# Designing a minibinder against a DUF1330 protein

The target was a DUF1330 domain-containing protein from Actinomycetes.

Target sequence: MTGYAIAHLTDVRIGPEVLEYITRIESTFEPFGGRWVVHGQAHDVLEGELLGDLVIIGFPSADLAHEWYASPAYREILPLRTAHSRATTVVVAGVPEGYRAQQTADKLT

Starting binder sequence: SAEEEKRRREKRELREFLKRVPRLYAEVDAESGERMAELLREAREELREGYEYFRRRGFRDAANIVDVLIGHAENSLRKLRVEAERRAAQ

Co-folded model of the target and the binder:
Amino acid sequence: MTGYAIAHLTDVRIGPEVLEYITRIESTFEPFGGRWVVHGQAHDVLEGELLGDLVIIGFPSADLAHEWYASPAYREILPLRTAHSRATTVVVAGVPEGYRAQQTADKLT
Amino acid sequence: SAEEEKRRREKRELREFLKRVPRLYAEVDAESGERMAELLREAREELREGYEYFRRRGFRDAANIVDVLIGHAENSLRKLRVEAERRAAQ
Repeated sequence: MTGYAIAHLTDVRIGPEVLEYITRIESTFEPFGGRWVVHGQAHDVLEGELLGDLVIIGFPSADLAHEWYASPAYREILPLRTAHSRATTVVVAGVPEGYRAQQTADKLT
Repeated sequence: SAEEEKRRREKRELREFLKRVPRLYAEVDAESGERMAELLREAREELREGYEYFRRRGFRDAANIVDVLIGHAENSLRKLRVEAERRAAQ
């Protein structure tokens, strides 16, 4: 199962440290199989509010996402972002390949 | 090799471009409301020019970094628009 690290960032102050973080973060997650899914692309709000920026990094598993987040390489650069932003960051496991919610509902009946 | 030299040039040129960005945002962050929105639109235009420059040179990694900053500027402009709409609805 894939895993995702997802961050919603608000109050980002663009400056030298945030720019350094942006240029270095990819090298911290590549050893864990991380890849960009969303890197702050503008998003359209269809309902409710999601002000700020959205980041999604995909990993081969949620365990690898956790290992990346705790890694010495990532922890070294993390303050460059957290000193200049507010963030909610989560890890979530994706569904298995071929997953269908209807299959799950059928089993319950 | 030629590929290594191109990557070295790309990193150098990106670094030089990024040195200008904190000044743009310092000016933005010192303002609010419509003045902040004006400055954000000006910053976005400069970022778009940099993006096109790197894209035309085949500097894809540099272009991708600048694209992140464009997205942030666009999300920031959306935030200001939402806030203005809320105030008008009070």

Every structure and binding outcome described here was predicted by computation, not measured.

## Mutant 1

The binder swaps D29->A in helix 1 and D67->S, L69->K and R78->K in helix 3 were predicted to diminish binding sharply relative to the starting design. L69 had rested against target L19 and R78 had hydrogen-bonded to the backbone of target H43, while D29 and D67 only grazed the target. The mutant could not be placed reliably, so its contacts were unknown. Putting a charge beside a leucine may have been costly, but no swap was isolated.

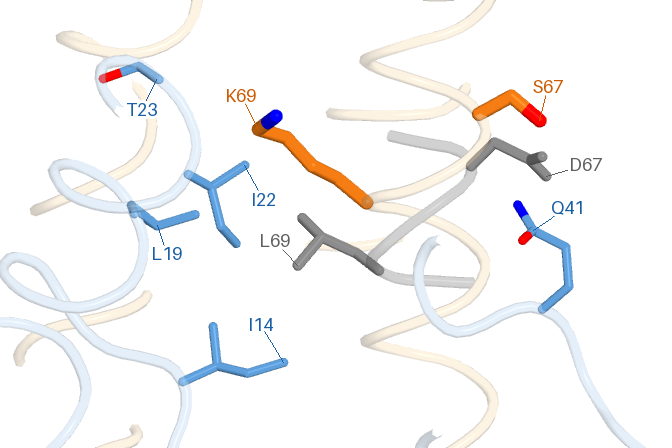
Binder swaps L69->K and D67->S near target I14, L19, I22, T23 and Q41, with old side chains gray, new ones orange and target residues blue. In every panel, a dashed line is a polar contact in that particular model; some don't hold up in repeat predictions, and the text doesn't count them.

## Mutant 2

Pairing P22->F in helix 1 with I65->A in helix 3 was computed to be strongly unfavorable. The phenylalanine kept proline's contacts with target G15, P16 and L19 and added I14. However, the short alanine no longer reached target I22, and binder V21 and L69 lost target L19. The extra ring apparently could not make up for thinner hydrophobic coverage elsewhere.

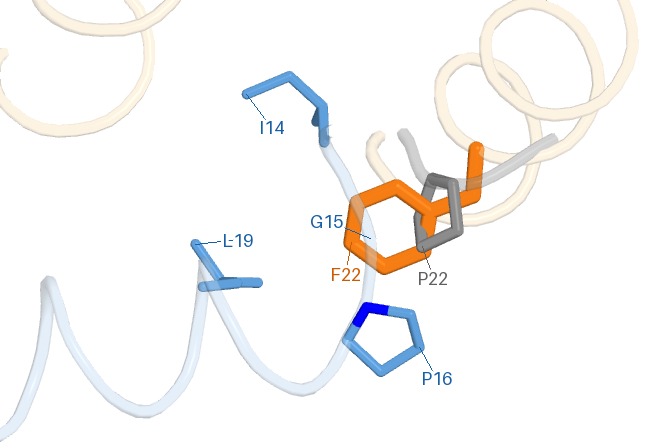
Binder swap P22->F beside target I14, G15, P16 and L19.

## Mutant 3

With V21->M and P22->Y in helix 1 and V82->F and R86->Y in helix 3, affinity was expected to stay about the same. Binder Y22 met the same residues as proline, and F82 touched target E49 as well as L51. M21 lost target L19, and Y86 gave up the salt bridge to target E49. Either these contacts mattered little or the changes offset one another. The starting design remained the running best.

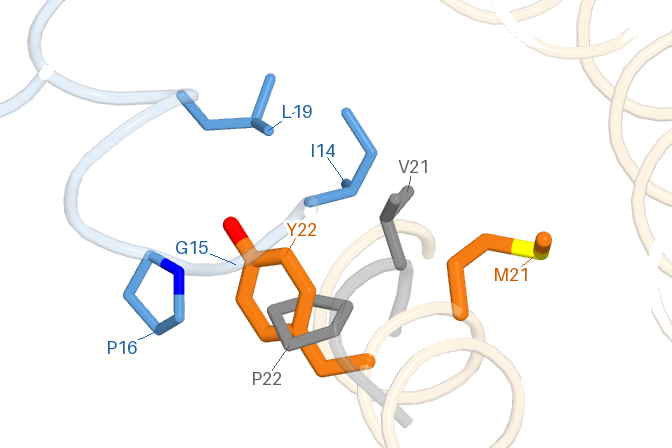
Binder swaps P22->Y and V21->M near target I14, G15, P16 and L19.

## Mutant 4

Y25->F and D29->Y, both in helix 1, were predicted to boost binding. Binder F25 retained the contact with target I14, which needs no hydroxyl. Where aspartate had only brushed target R13, Y29 lay against R13 and I14 and hydrogen-bonded to the I14 backbone. A tyrosine offers both a broad ring and a polar tip, a plausible fit for this loop, although the swaps were not tested separately. Both were carried forward in the new running best.

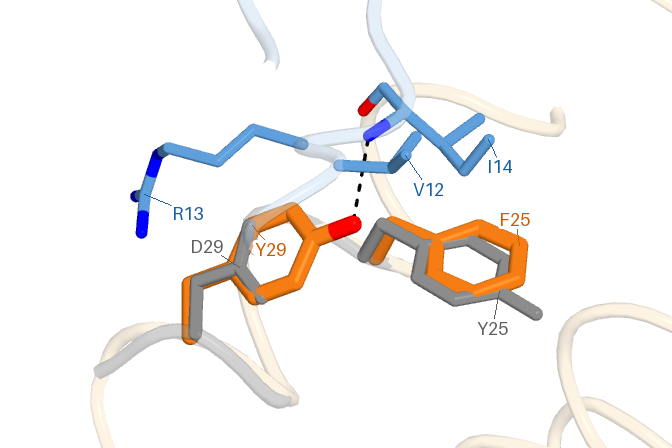
Binder swaps D29->Y and Y25->F alongside target V12, R13 and I14.

## Mutant 5

A large drop in affinity was expected from L18->T and F25->K in helix 1. Binder T18 still touched target L19, but K25 had no stable contact where the ring had covered target I14. Binder V21 and P22 also lost contacts nearby. Both swaps put polar groups opposite hydrophobic side chains, which probably loosened this helix's hold.

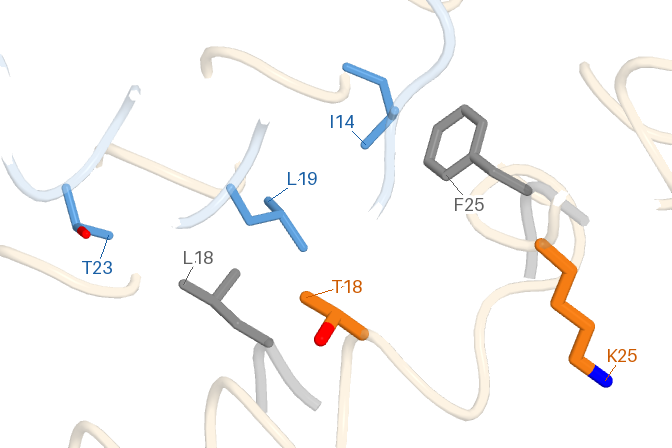
Binder swaps L18->T and F25->K near target I14, L19 and T23.

## Mutant 6

F25->L in helix 1, combined with L69->F, G71->R and K79->R in helix 3, was predicted to diminish binding greatly. The binder shifted on the target, and L25 met target G15 instead of I14. Binder F69 added target I22, R71 hydrogen-bonded to the backbone of target H39, and R79 kept the salt bridge to target D11. Meanwhile, binder V21 and P22 lost contacts. The added bulk on helix 3 may have displaced helix 1.

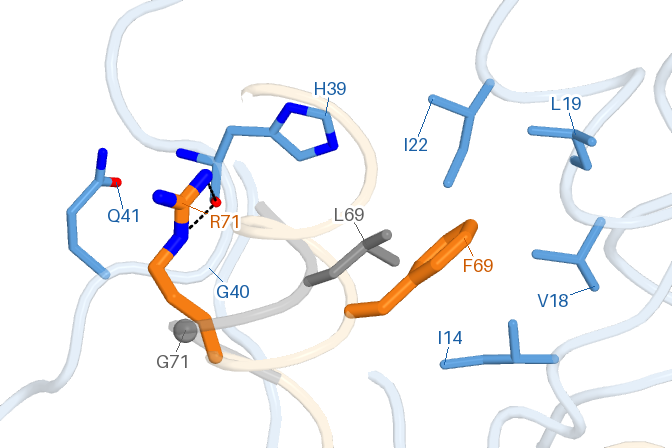
Binder swaps L69->F and G71->R among target I14, L19, I22, H39, G40 and Q41.

## Mutant 7

The swaps E3->A in helix 1 and V68->A in helix 3 were computed to be roughly neutral. Position 3 had no lasting contact with the target in either form, and A68 touched target H39 just as valine had. A methyl group therefore seemed sufficient there. Mutant 4 remained the running best.

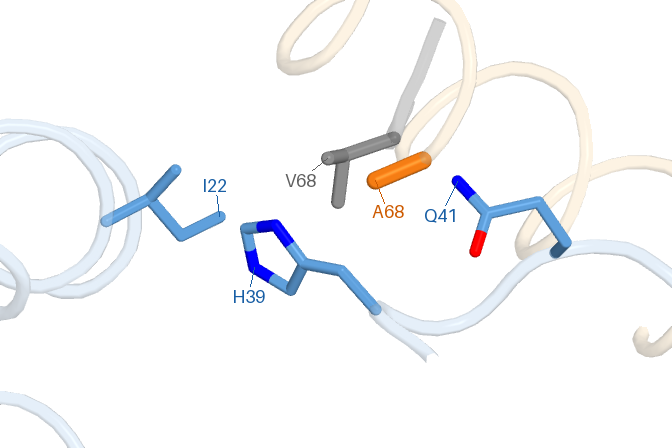
Binder swap V68->A near target I22, H39 and Q41.

## Mutant 8

Introducing V21->T in helix 1 and N75->K in helix 3 was expected to reduce affinity substantially. Binder T21 stayed against target L19. K75 replaced asparagine's hydrogen bond to target D53 with a salt bridge and also bonded to the backbone of target G40. Yet binder H72 lost its own hydrogen bond to D53, and E74 left target A42. The long lysine seemed to gain its charge pair at its neighbors' expense.

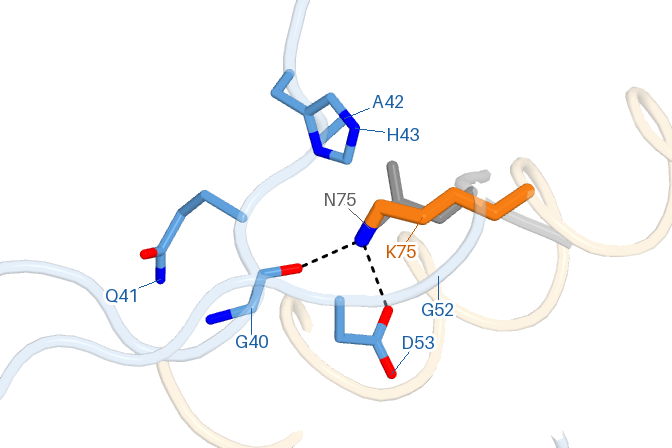
Binder swap N75->K among target G40, A42, H43 and D53.

## Mutant 9

P22->A in helix 1, E46->V in helix 2, and V68->A and K79->T in helix 3 were together expected to enhance affinity. Binder A22 touched only target P16, A68 stayed on target H39, and position 46 remained away from the interface. T79 gave up lysine's salt bridge to target D11 and merely skimmed target L51 and G52. Elsewhere, binder I65, N75 and R78 gained target T23, A42 and V45, respectively.

Smaller side chains may have let the helices settle, and alanine generally suits a helix better than proline. No swap could be credited alone, and V68->A had looked neutral in mutant 7. All four were carried forward in the new running best.

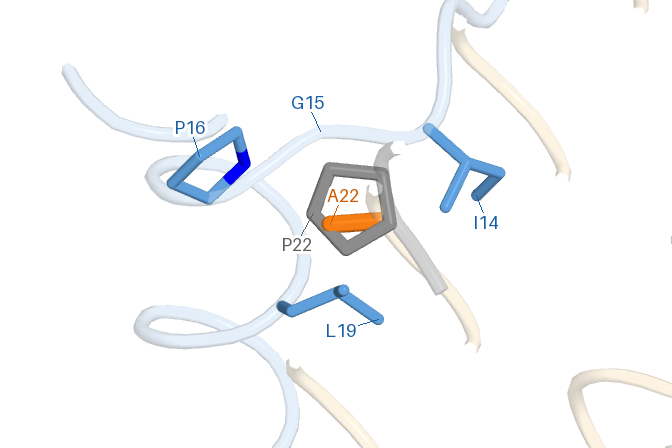
Binder swap P22->A beside target I14, G15, P16 and L19.

## Mutant 10

The prediction for F25->Y in helix 1 with N75->R in helix 3 was greatly diminished binding. Restoring tyrosine preserved the contact with target I14. Binder R75 formed a salt bridge with target D53, but H72 lay less snugly against that aspartate, E74 lost target A42, and R78 lost its hydrogen bond to the backbone of target H43. As with lysine, a long cation at 75 appeared to disturb the surrounding network.

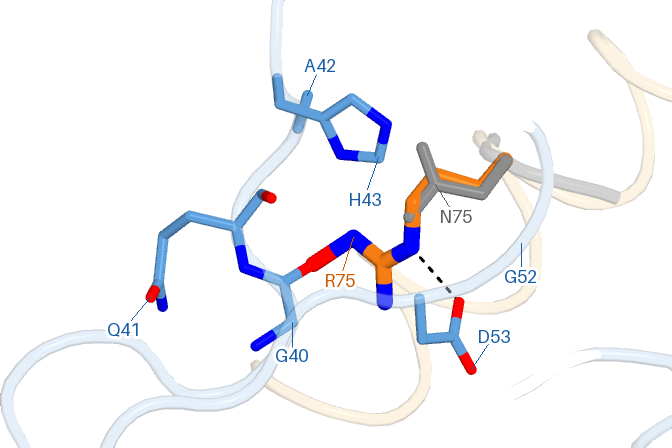
Binder swap N75->R among target G40, A42, H43 and D53.

## Mutant 11

F25->L and Y29->G in helix 1, with G71->A and R78->L in helix 3, were computed to be highly unfavorable. Binder L25 still met target I14, and A71 touched target Q41. Glycine, however, abandoned Y29's contacts with target R13 and I14. Leucine could not reproduce R78's hydrogen bonds to target H43, lost V45 and scarcely reached L51. Weakening two separate parts of the interface probably explained the result.

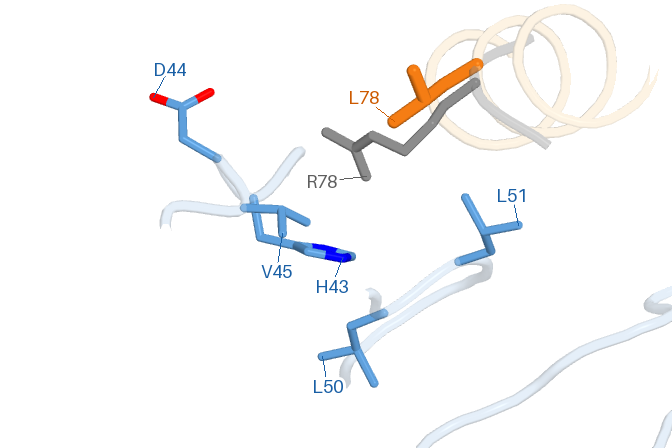
Binder swap R78->L near target H43, V45 and L51.

## Mutant 12

Affinity was expected to fall steeply with A22->V and Y29->N in helix 1 and L69->A and R86->K in helix 3. Binder V22 kept target P16, and K86 kept the salt bridge to target E49. N29 preserved the backbone hydrogen bond to target I14 but no longer nestled against that residue, while A69 lost target L19. Since these polar links survived, the missing hydrophobic contact was the likelier cause.

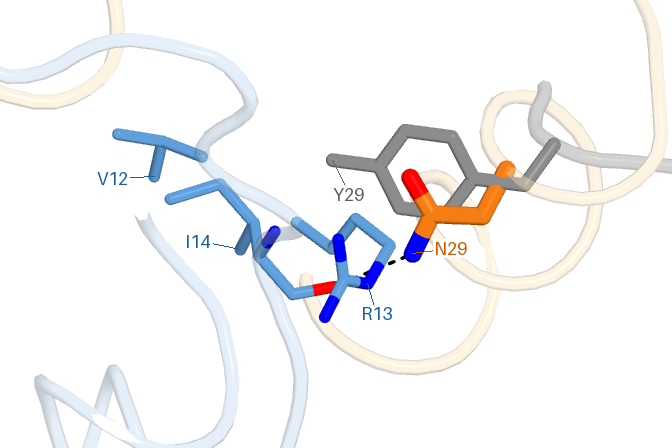
Binder swap Y29->N alongside target V12, R13 and I14.

## Mutant 13

L14->P, L18->V and A22->R in helix 1, plus N75->R in helix 3, were predicted to diminish binding severely. Binder P14 lost a faint contact with target T23 and may have strained its helix. V18 hardly reached target L19, although R22 gained it. R75 again paired with target D53, and binder H72, E74 and R78 suffered the same losses as in mutant 10, suggesting a recurring problem with arginine there.

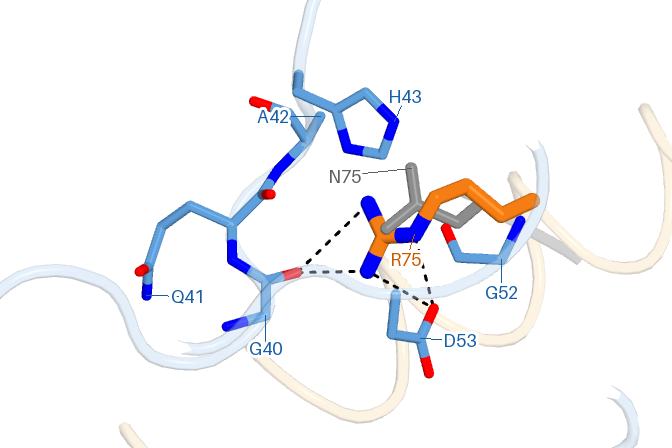
Binder swap N75->R near target G40, H43, G52 and D53.

## Mutant 14

Two helix 3 swaps, L69->F and H72->K, were computed to be very unfavorable. Binder F69 spread from target L19 onto I14 and I22, but A22 and I65 lost target P16 and T23. K72 still touched target V12 and I14, yet lost histidine's hydrogen bond to target D53 and formed no salt bridge in its place. Histidine's compact ring seemed better shaped to serve both nonpolar and acidic partners.

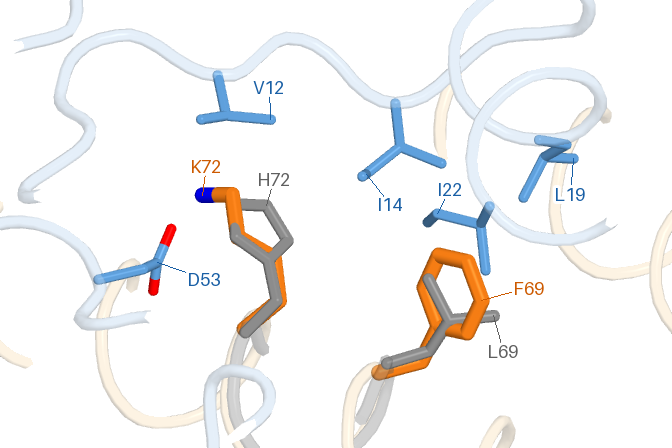
Binder swaps H72->K and L69->F near target V12, I14, L19, I22 and D53.

## Mutant 15

V21->I in helix 1 and E74->S in helix 3 were predicted to leave binding essentially unchanged. Binder I21 left target L19 and only brushed I14, while S74 made much less contact with target A42 than glutamate had. These original contacts thus appeared dispensable. Mutant 9 stayed the running best.

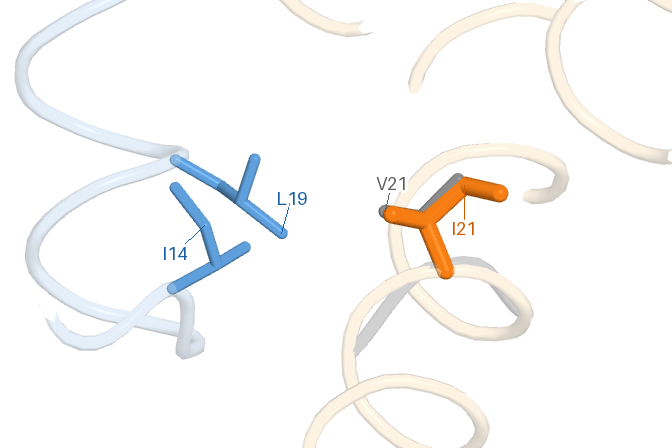
Binder swap V21->I near target I14 and L19.

## Mutant 16

Combining Y29->L in helix 1 with H72->Y, E74->Q and T79->N in helix 3 was expected to reduce affinity greatly. Binder L29 kept target R13 but lost I14, having no side-chain group to bond with its backbone. Y72 hydrogen-bonded to the backbone of target V12 instead of to D53. Q74 stayed on target A42, and N79 engaged target L51 and G52, while binder R78 lost target V45 and L51. The new contacts apparently did not compensate.

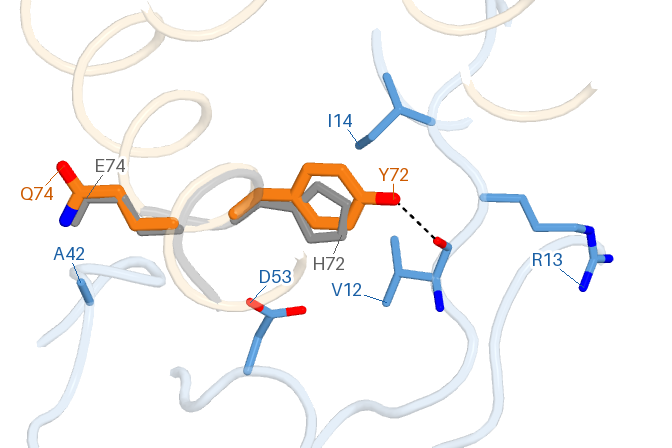
Binder swaps H72->Y and E74->Q near target V12, I14, A42 and D53.

## Mutant 17

V21->M and Y29->D in helix 1, with H72->Y and T79->H in helix 3, were computed to be strongly unfavorable. Binder M21 lost target L19, and D29 traded tyrosine's contacts for a salt bridge to target R13. Y72 again bonded to target V12 and left D53. H79 leaned against target L51, while binder R78 lost L51 and V45. The resemblance to mutant 16 pointed to the changes at 29, 72 and 79 without separating them.

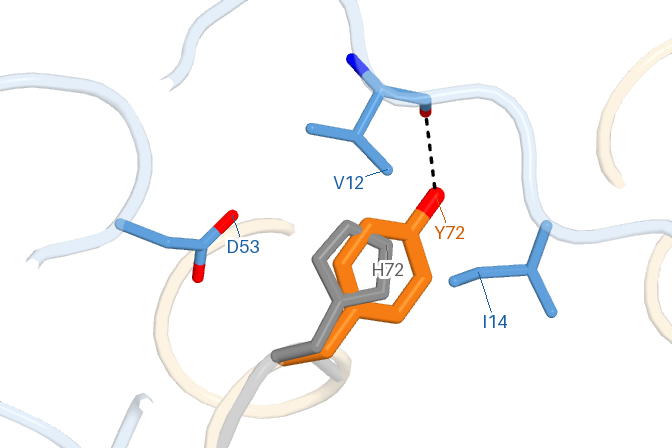
Binder swap H72->Y beside target V12, I14 and D53.

## Mutant 18

F25->I in helix 1, together with N64->S, A68->Y and N75->Q in helix 3, was predicted to diminish binding markedly. Binder I25 retained target I14, S64 remained peripheral, and Y68 extended from target H39 to I22 and G40. Q75 bonded to the backbones of target H43 and G52 but lost D53, and binder A22, E74 and R78 also shed contacts. Even one extra methylene at 75 may have misplaced the amide, although the bulky Y68 could also have contributed.

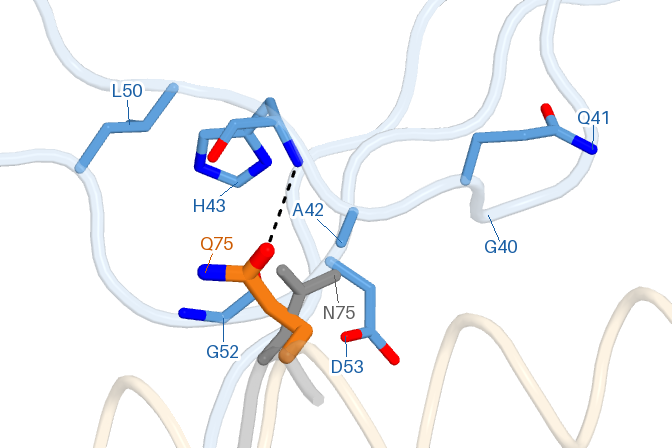
Binder swap N75->Q among target G40, A42, H43, G52 and D53.

## What the predictions favored

The best design overall was mutant 9, which carried P22->A, Y25->F, D29->Y, E46->V, V68->A and K79->T. It had a confidently modelled interface and was predicted to bind far better than the start.

Final binder sequence: SAEEEKRRREKRELREFLKRVARLFAEVYAESGERMAELLREAREVLREGYEYFRRRGFRDAANIVDALIGHAENSLRTLRVEAERRAAQ

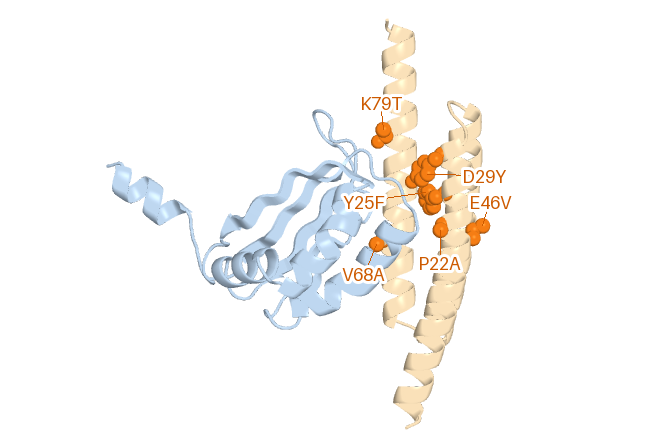
The whole final complex, with the target pale blue, the binder pale orange and side chains that differ from the start as orange spheres.

The predictions favored hydrophobic coverage of target I14, L19 and I22, supplied by binder F25, L18, L69 and I65. They also favored tyrosine at binder 29, which combined ring contact with a hydrogen bond to the target I14 backbone.

Along helix 3, they favored compact hydrogen-bonding residues, H72 and N75, facing target D53, and the long R78 reaching target H43, V45 and L51. Small side chains sufficed at binder 22, 68 and 79, while positions 21, 74, 82 and 86 tolerated some change.

Because swaps came in groups, these preferences were inferences. The predictions argued against charges at binder 25 or 69, shortening 65 or 69, enlarging 69 to phenylalanine, lengthening 75, and replacing Y29, H72 or R78. New salt bridges and extra contacts repeatedly failed to raise predicted affinity when the existing network was disturbed.